# Fitting a minibinder to a LytTr domain

The starting design, an 87-residue minibinder, sits with its third strand paired against a strand of its target, a LytTr DNA-binding domain-containing protein from Bacteroidota.

Target sequence: MTHIRLPGYESPVLINSILWMEGEANYTRIHHVDGCVSLVTKPLNYFTSFAGLVRVHRSAIVNSVYVHRLAYTKGRWGWVYLVNGKVVAVSRTYLPLLISLFPHGPIEEAM

Starting binder: MKINSKKYNFKEIILEEKDKPIPFVKLRIKIKGKGVLEVSIDGKKPYRIHFAPDMLEIAIKDIIKQAKKIAKERGLTGIFIILEEEQ

Binder R48 and H50 make backbone hydrogen bonds along target V37 and L39, while binder Y47 and I49 add side-chain packing. The following loop touches target G8 and T41, and the binder's first helix faces target Y27, E22, E24 and R29.

Every structure and binding change here is a computational prediction, unconfirmed by measurement. Each trial alters the working design, meaning the best binder so far.

## 1. I49->F and A59->G

True or false: I49->F with A59->G is predicted to outperform the starting design. False, it falls far behind.

Strand residue F49 still meets target V37 and L39, and helix residue G59 still grazes L39, though binder M55 loses target V40. The contacts explain little; the ring may fit poorly, or glycine may loosen the helix.

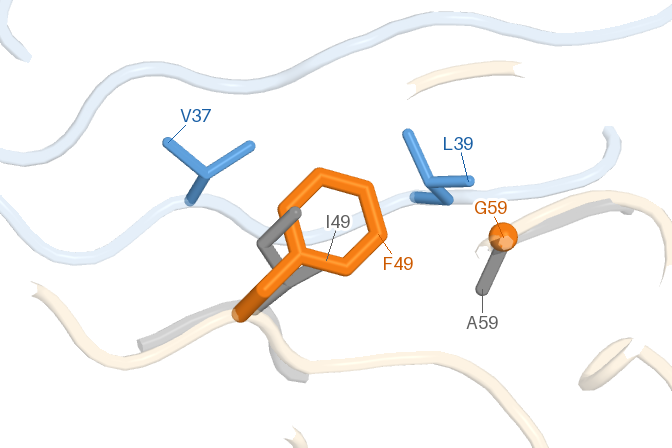
I49->F and A59->G beside target V37 and L39, with old side chains gray, new ones orange and target residues blue. Throughout, dashed lines are the polar contacts of just the one model drawn; the discussion ignores those that don't recur across predictions.

## 2. I31->R, I49->V, A52->P and I58->L

In which direction do I31->R, I49->V, A52->P and I58->L push predicted binding? Upward, and this becomes the working design.

Loop residue P52 reaches target Y9 as well as G8, and proline may steady the loop. V49 and L58 keep their predecessors' partners, while R31 makes no lasting contact. Binder H50 gains target S38, and M55 gives up L39 and V40. No single substitution can claim the gain.

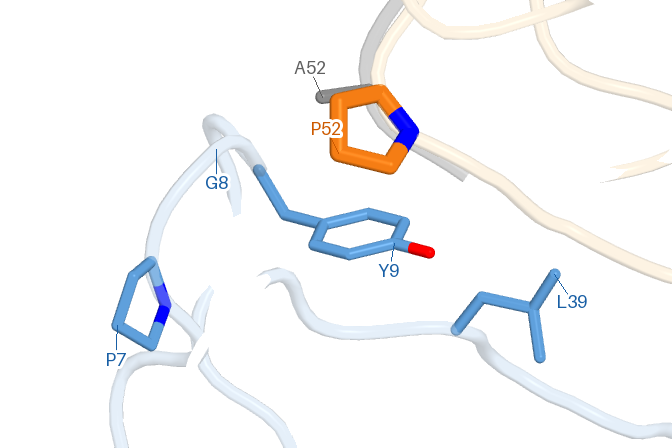
A52->P beside target P7, G8, Y9 and L39.

## 3. R48->Y, F51->I, L58->K and D62->N

Does the variant with R48->Y, F51->I, L58->K and D62->N bind more tightly? No, predicted binding is far weaker, with no reliable placement on the target.

Previously, binder F51 lay against target L39, L58 against Y27, and D62 formed a salt bridge with R29. Neutralizing D62 and adding a positive charge nearby could both be costly.

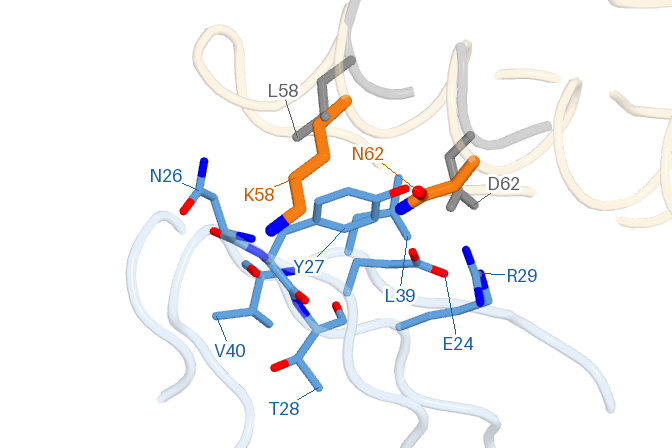
D62->N and L58->K, laid onto the earlier pose, near target Y27, R29 and L39.

## 4. M55->Q and I70->V

True or false: M55->Q with I70->V should outperform the working design. True, it is predicted to bind better, and both are carried forward.

Loop residue Q55 rests on target T41 as methionine did, and a polar side chain may suit that threonine. Helix residue V70 stays off the target, while binder D62 gains packing against R29. Either substitution could be responsible.

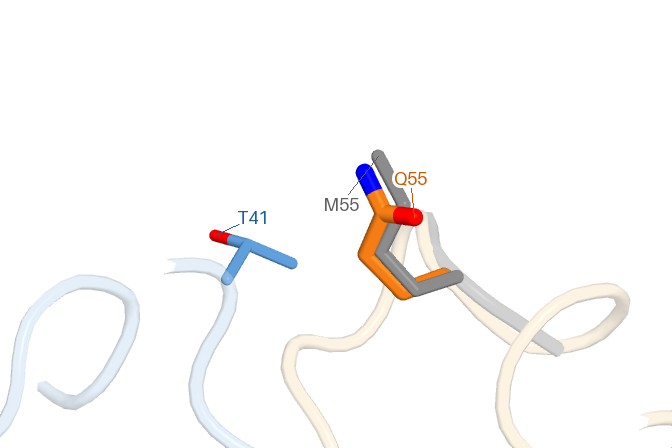
M55->Q beside target T41.

## 5. V49->Q, F51->L, P52->G and K69->M

Which way do V49->Q, F51->L, P52->G and K69->M move predicted binding? Sharply downward, leaving the binder's position uncertain.

Glutamine puts a polar group where valine met hydrophobic target V37 and L39. The loop loses an aromatic ring and a rigid proline, and methionine cannot replace the salt bridge to target E22. Any of these might contribute.

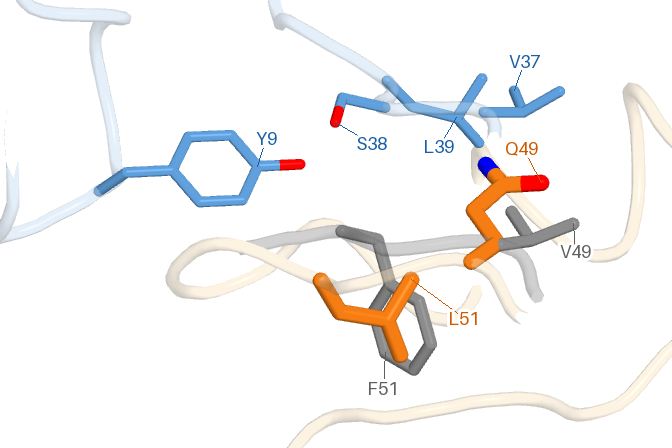
V49->Q and F51->L, laid onto the earlier pose, near target Y9, V37, S38 and L39.

## 6. F51->Y and K65->V

Do F51->Y and K65->V give tighter binding? No, predicted binding is essentially unchanged, so the working design stays.

Y51 keeps the backbone hydrogen bond to target Y9 but stops packing on L39. Helix residue V65 loses the salt bridge to target E24, while binder H50 gains C36. That bridge appears dispensable, at least in this combination.

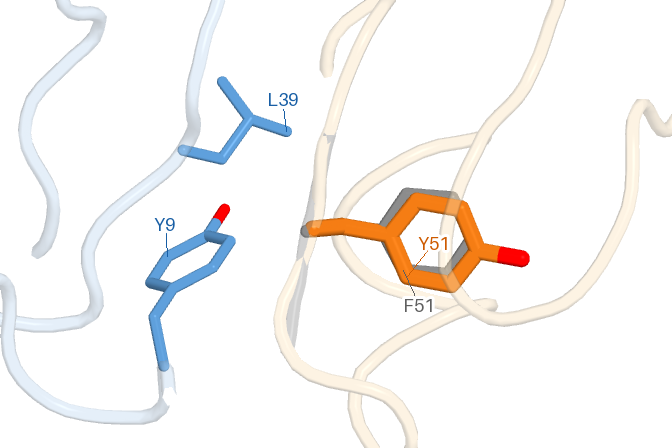
F51->Y beside target Y9 and L39.

## 7. Q55->G, K65->L, Q66->Y and K69->M

True or false: Q55->G, K65->L, Q66->Y and K69->M together should beat the working design. False, they are predicted to do far worse.

G55 lets go of target T41, Y66 leaves R29, and the helix loses its salt bridges to E22 and E24. Binder F51 and D62 also shed packing. Uncharged replacements probably serve this charged patch poorly when combined.

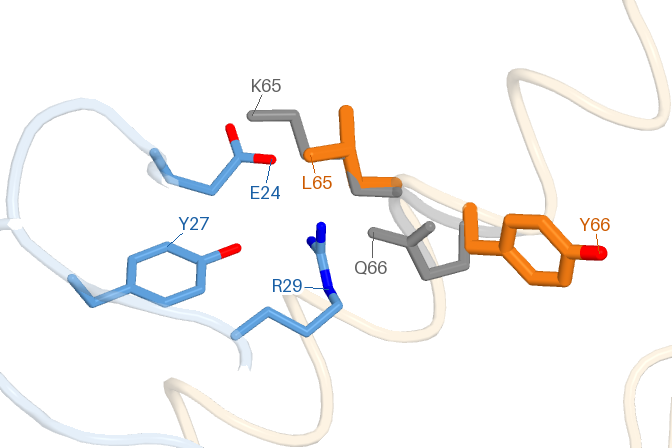
K65->L and Q66->Y near target E24, Y27 and R29.

## 8. F51->Q and P52->L

Where do F51->Q and P52->L send predicted binding? Downward.

Both loop positions keep their partners, but binder H50 loses packing on target Y9, D62 loses packing on R29, and K69 sits near the like-charged R29. A more flexible loop may seat the rest of the interface less well.

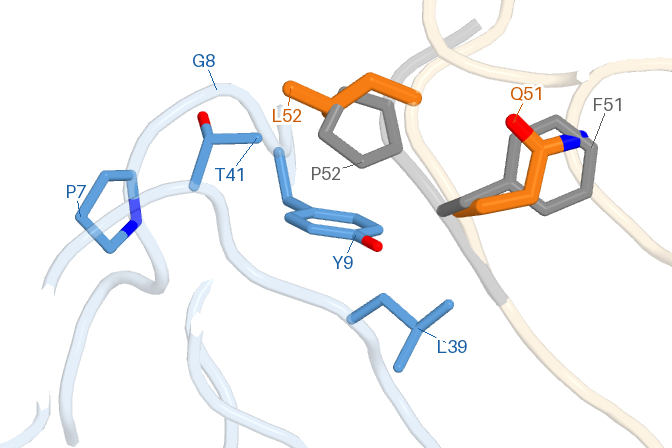
P52->L and F51->Q near target G8, Y9 and L39.

## 9. H50->K and K65->R

Does the variant with H50->K and K65->R hold the target more tightly? No, predicted binding is about the same, and neither is kept.

K50 preserves the backbone hydrogen bonds and adds target C36, while binder V49 loses V37. R65 maintains the salt bridge to target E24, which binder K69 now joins. These new contacts bring no net benefit.

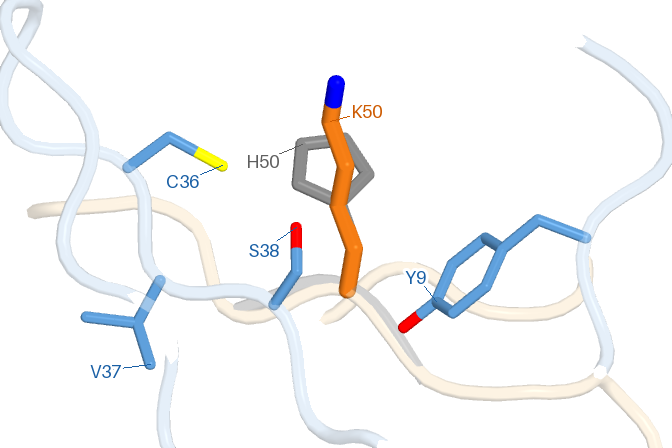
H50->K beside target Y9, C36, V37 and S38.

## 10. R48->L, F51->Q, P52->H and A59->L

True or false: R48->L, F51->Q, P52->H and A59->L should improve on the working design. False, predicted binding is much weaker, and no dependable bound arrangement emerges.

The loop again loses its phenylalanine and proline, and leucine may crowd the spot where alanine just reached target L39. R48 bonded to target V37 through its backbone, so its side chain's role is unclear.

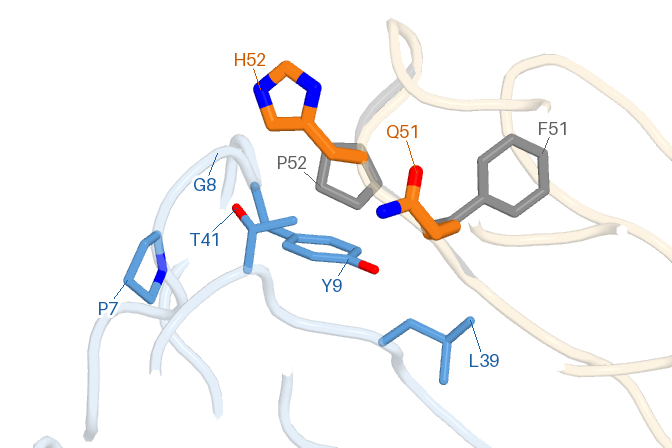
P52->H and F51->Q near target G8, Y9 and L39.

## 11. K18->A and H50->K

In which direction do K18->A and H50->K push predicted binding? Nowhere much, and the working design stands.

Binder loop position 18 has no stable target contact either way. K50 again adds target C36 as V49 loses V37. The backbone pairing, which lysine provides as well as histidine, probably matters most here.

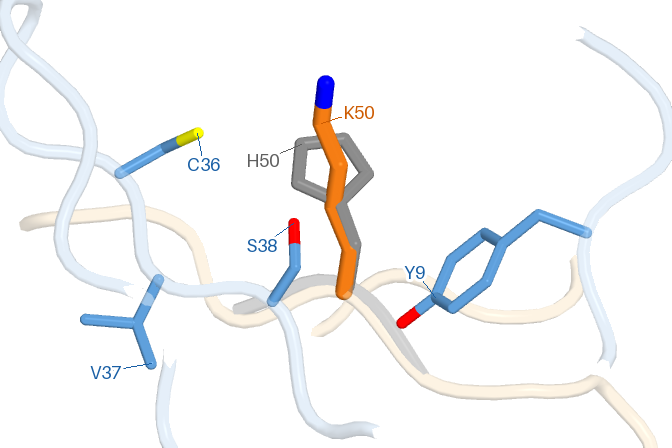
H50->K beside target Y9, C36, V37 and S38.

## 12. F51->M and K65->Q

Do F51->M and K65->Q tighten binding? No, it is predicted to weaken.

M51 keeps its backbone bond to target Y9 but loses L39, Q65 only brushes E24 and Y27, and binder D62 loses packing on R29. Trial 6 tolerated similar losses at 51 and 65, so an aromatic ring at 51 may matter in ways the contacts miss.

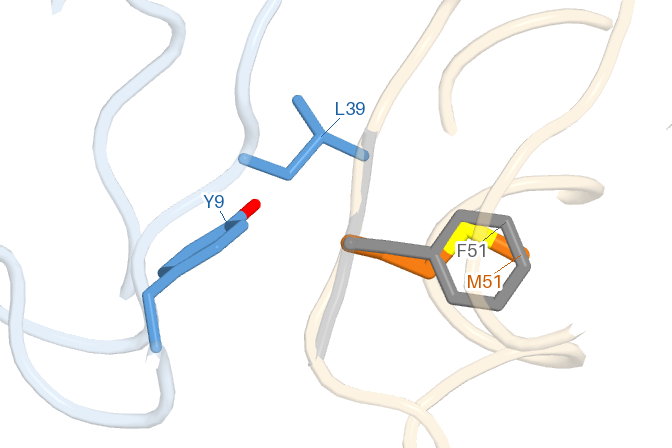
F51->M beside target Y9 and L39.

## 13. V49->T, H50->M, L58->M and D62->L

True or false: V49->T, H50->M, L58->M and D62->L should outperform the working design. False, the prediction is far worse.

L62 still touches target Y27 and L39 but cannot hydrogen-bond to Y27 or pair with R29, a plausible cause. T49 and M58 keep their partners, M50 loses packing on Y9 and S38, and binder K69 switches from target E22 to E24.

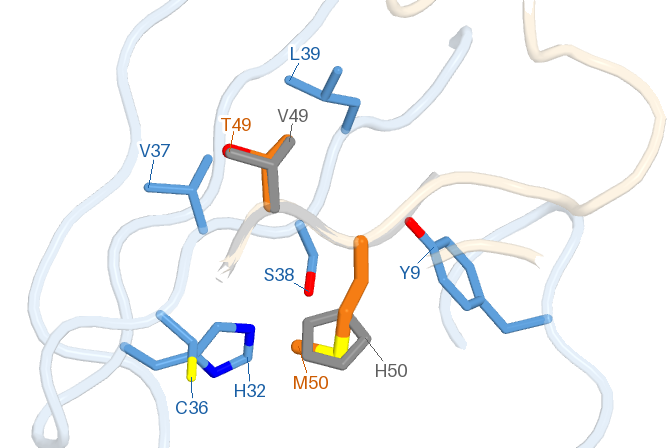
H50->M and V49->T near target Y9, V37, S38 and L39.

## 14. Y47->L, Q55->S, A59->F and K65->Y

Which way do Y47->L, Q55->S, A59->F and K65->Y push predicted binding? Steeply downward.

L47 still meets target V37, but S55 scarcely reaches T41, and Y65 trades the E24 salt bridge for packing. F59 now presses on target L39, yet binder H50 and D62 lose packing on Y9 and R29. The added bulk may disturb the fit.

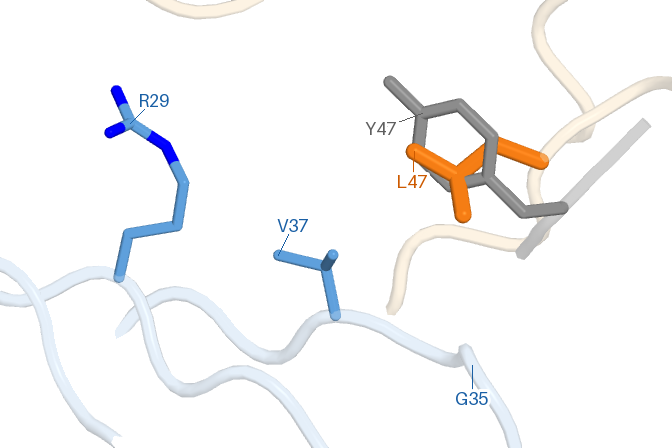
Y47->L near target R29, G35 and V37.

## 15. Y47->R, P52->K, L58->F and K65->R

Does the variant with Y47->R, P52->K, L58->F and K65->R bind more tightly? No, predicted binding is weaker.

R47 exchanges packing on target V37 for a hydrogen bond to G35's backbone. K52 and R65 keep their partners. F58 spreads from target Y27 onto L39 and T41, while binder Q55 loses T41, suggesting that the ring displaces its neighbor.

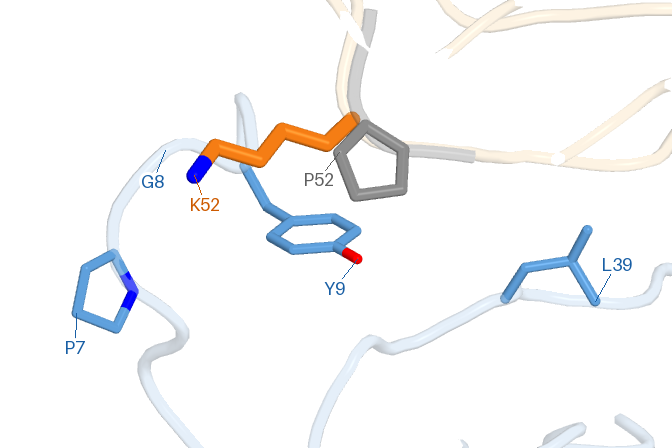
P52->K beside target P7, G8, Y9 and L39.

## 16. G33->S and H50->K

True or false: G33->S with H50->K should outperform the working design. False, the two are predicted to roughly tie.

Position 33, on the binder's first strand, has no persistent target contact. K50 once more keeps the backbone pairing and gains target C36 while V49 loses V37, reinforcing that lysine is tolerated without helping.

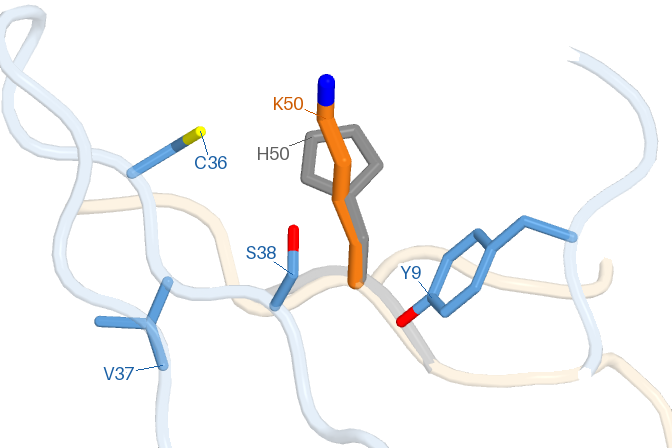
H50->K beside target Y9, C36, V37 and S38.

## The final design

The best design comes from trial 4 and carries I31->R, I49->V, A52->P, M55->Q, I58->L and I70->V. It is predicted to bind better than the start, with a confidently modelled interface.

Final binder: MKINSKKYNFKEIILEEKDKPIPFVKLRIKRKGKGVLEVSIDGKKPYRVHFPPDQLELAIKDIIKQAKKVAKERGLTGIFIILEEEQ

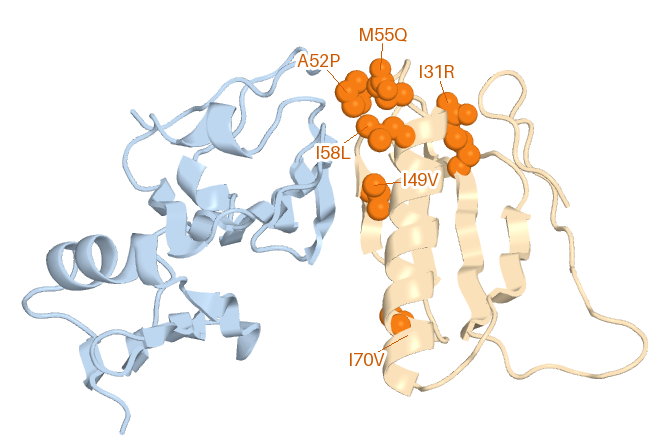
The final complex, with the target pale blue, the binder pale orange and side chains that differ from the start as orange spheres.

## What this target wants

Because substitutions came in groups, these preferences are inferences. The predictions favor a binder strand that pairs through positions 48 and 50 with target V37 and L39. Tyrosine at 47 and a compact, branched hydrophobic residue at 49 cover that surface, while 50 accepts histidine or lysine.

In the binder's loop, they favor an aromatic residue at 51, proline at 52 against target G8 and Y9, and glutamine at 55 against T41. On the helix, they favor leucine at 58 against target Y27, alanine at 59, and aspartate at 62 to engage Y27 and R29. Binder Q66 and K69 meet target R29 and E22, and position 65 is more forgiving.

The predictions argue against bulky or polar residues at 49, replacing the loop's aromatic ring or proline, glycine or large side chains at 59, neutralizing 62, and removing both helix lysines at 65 and 69 together.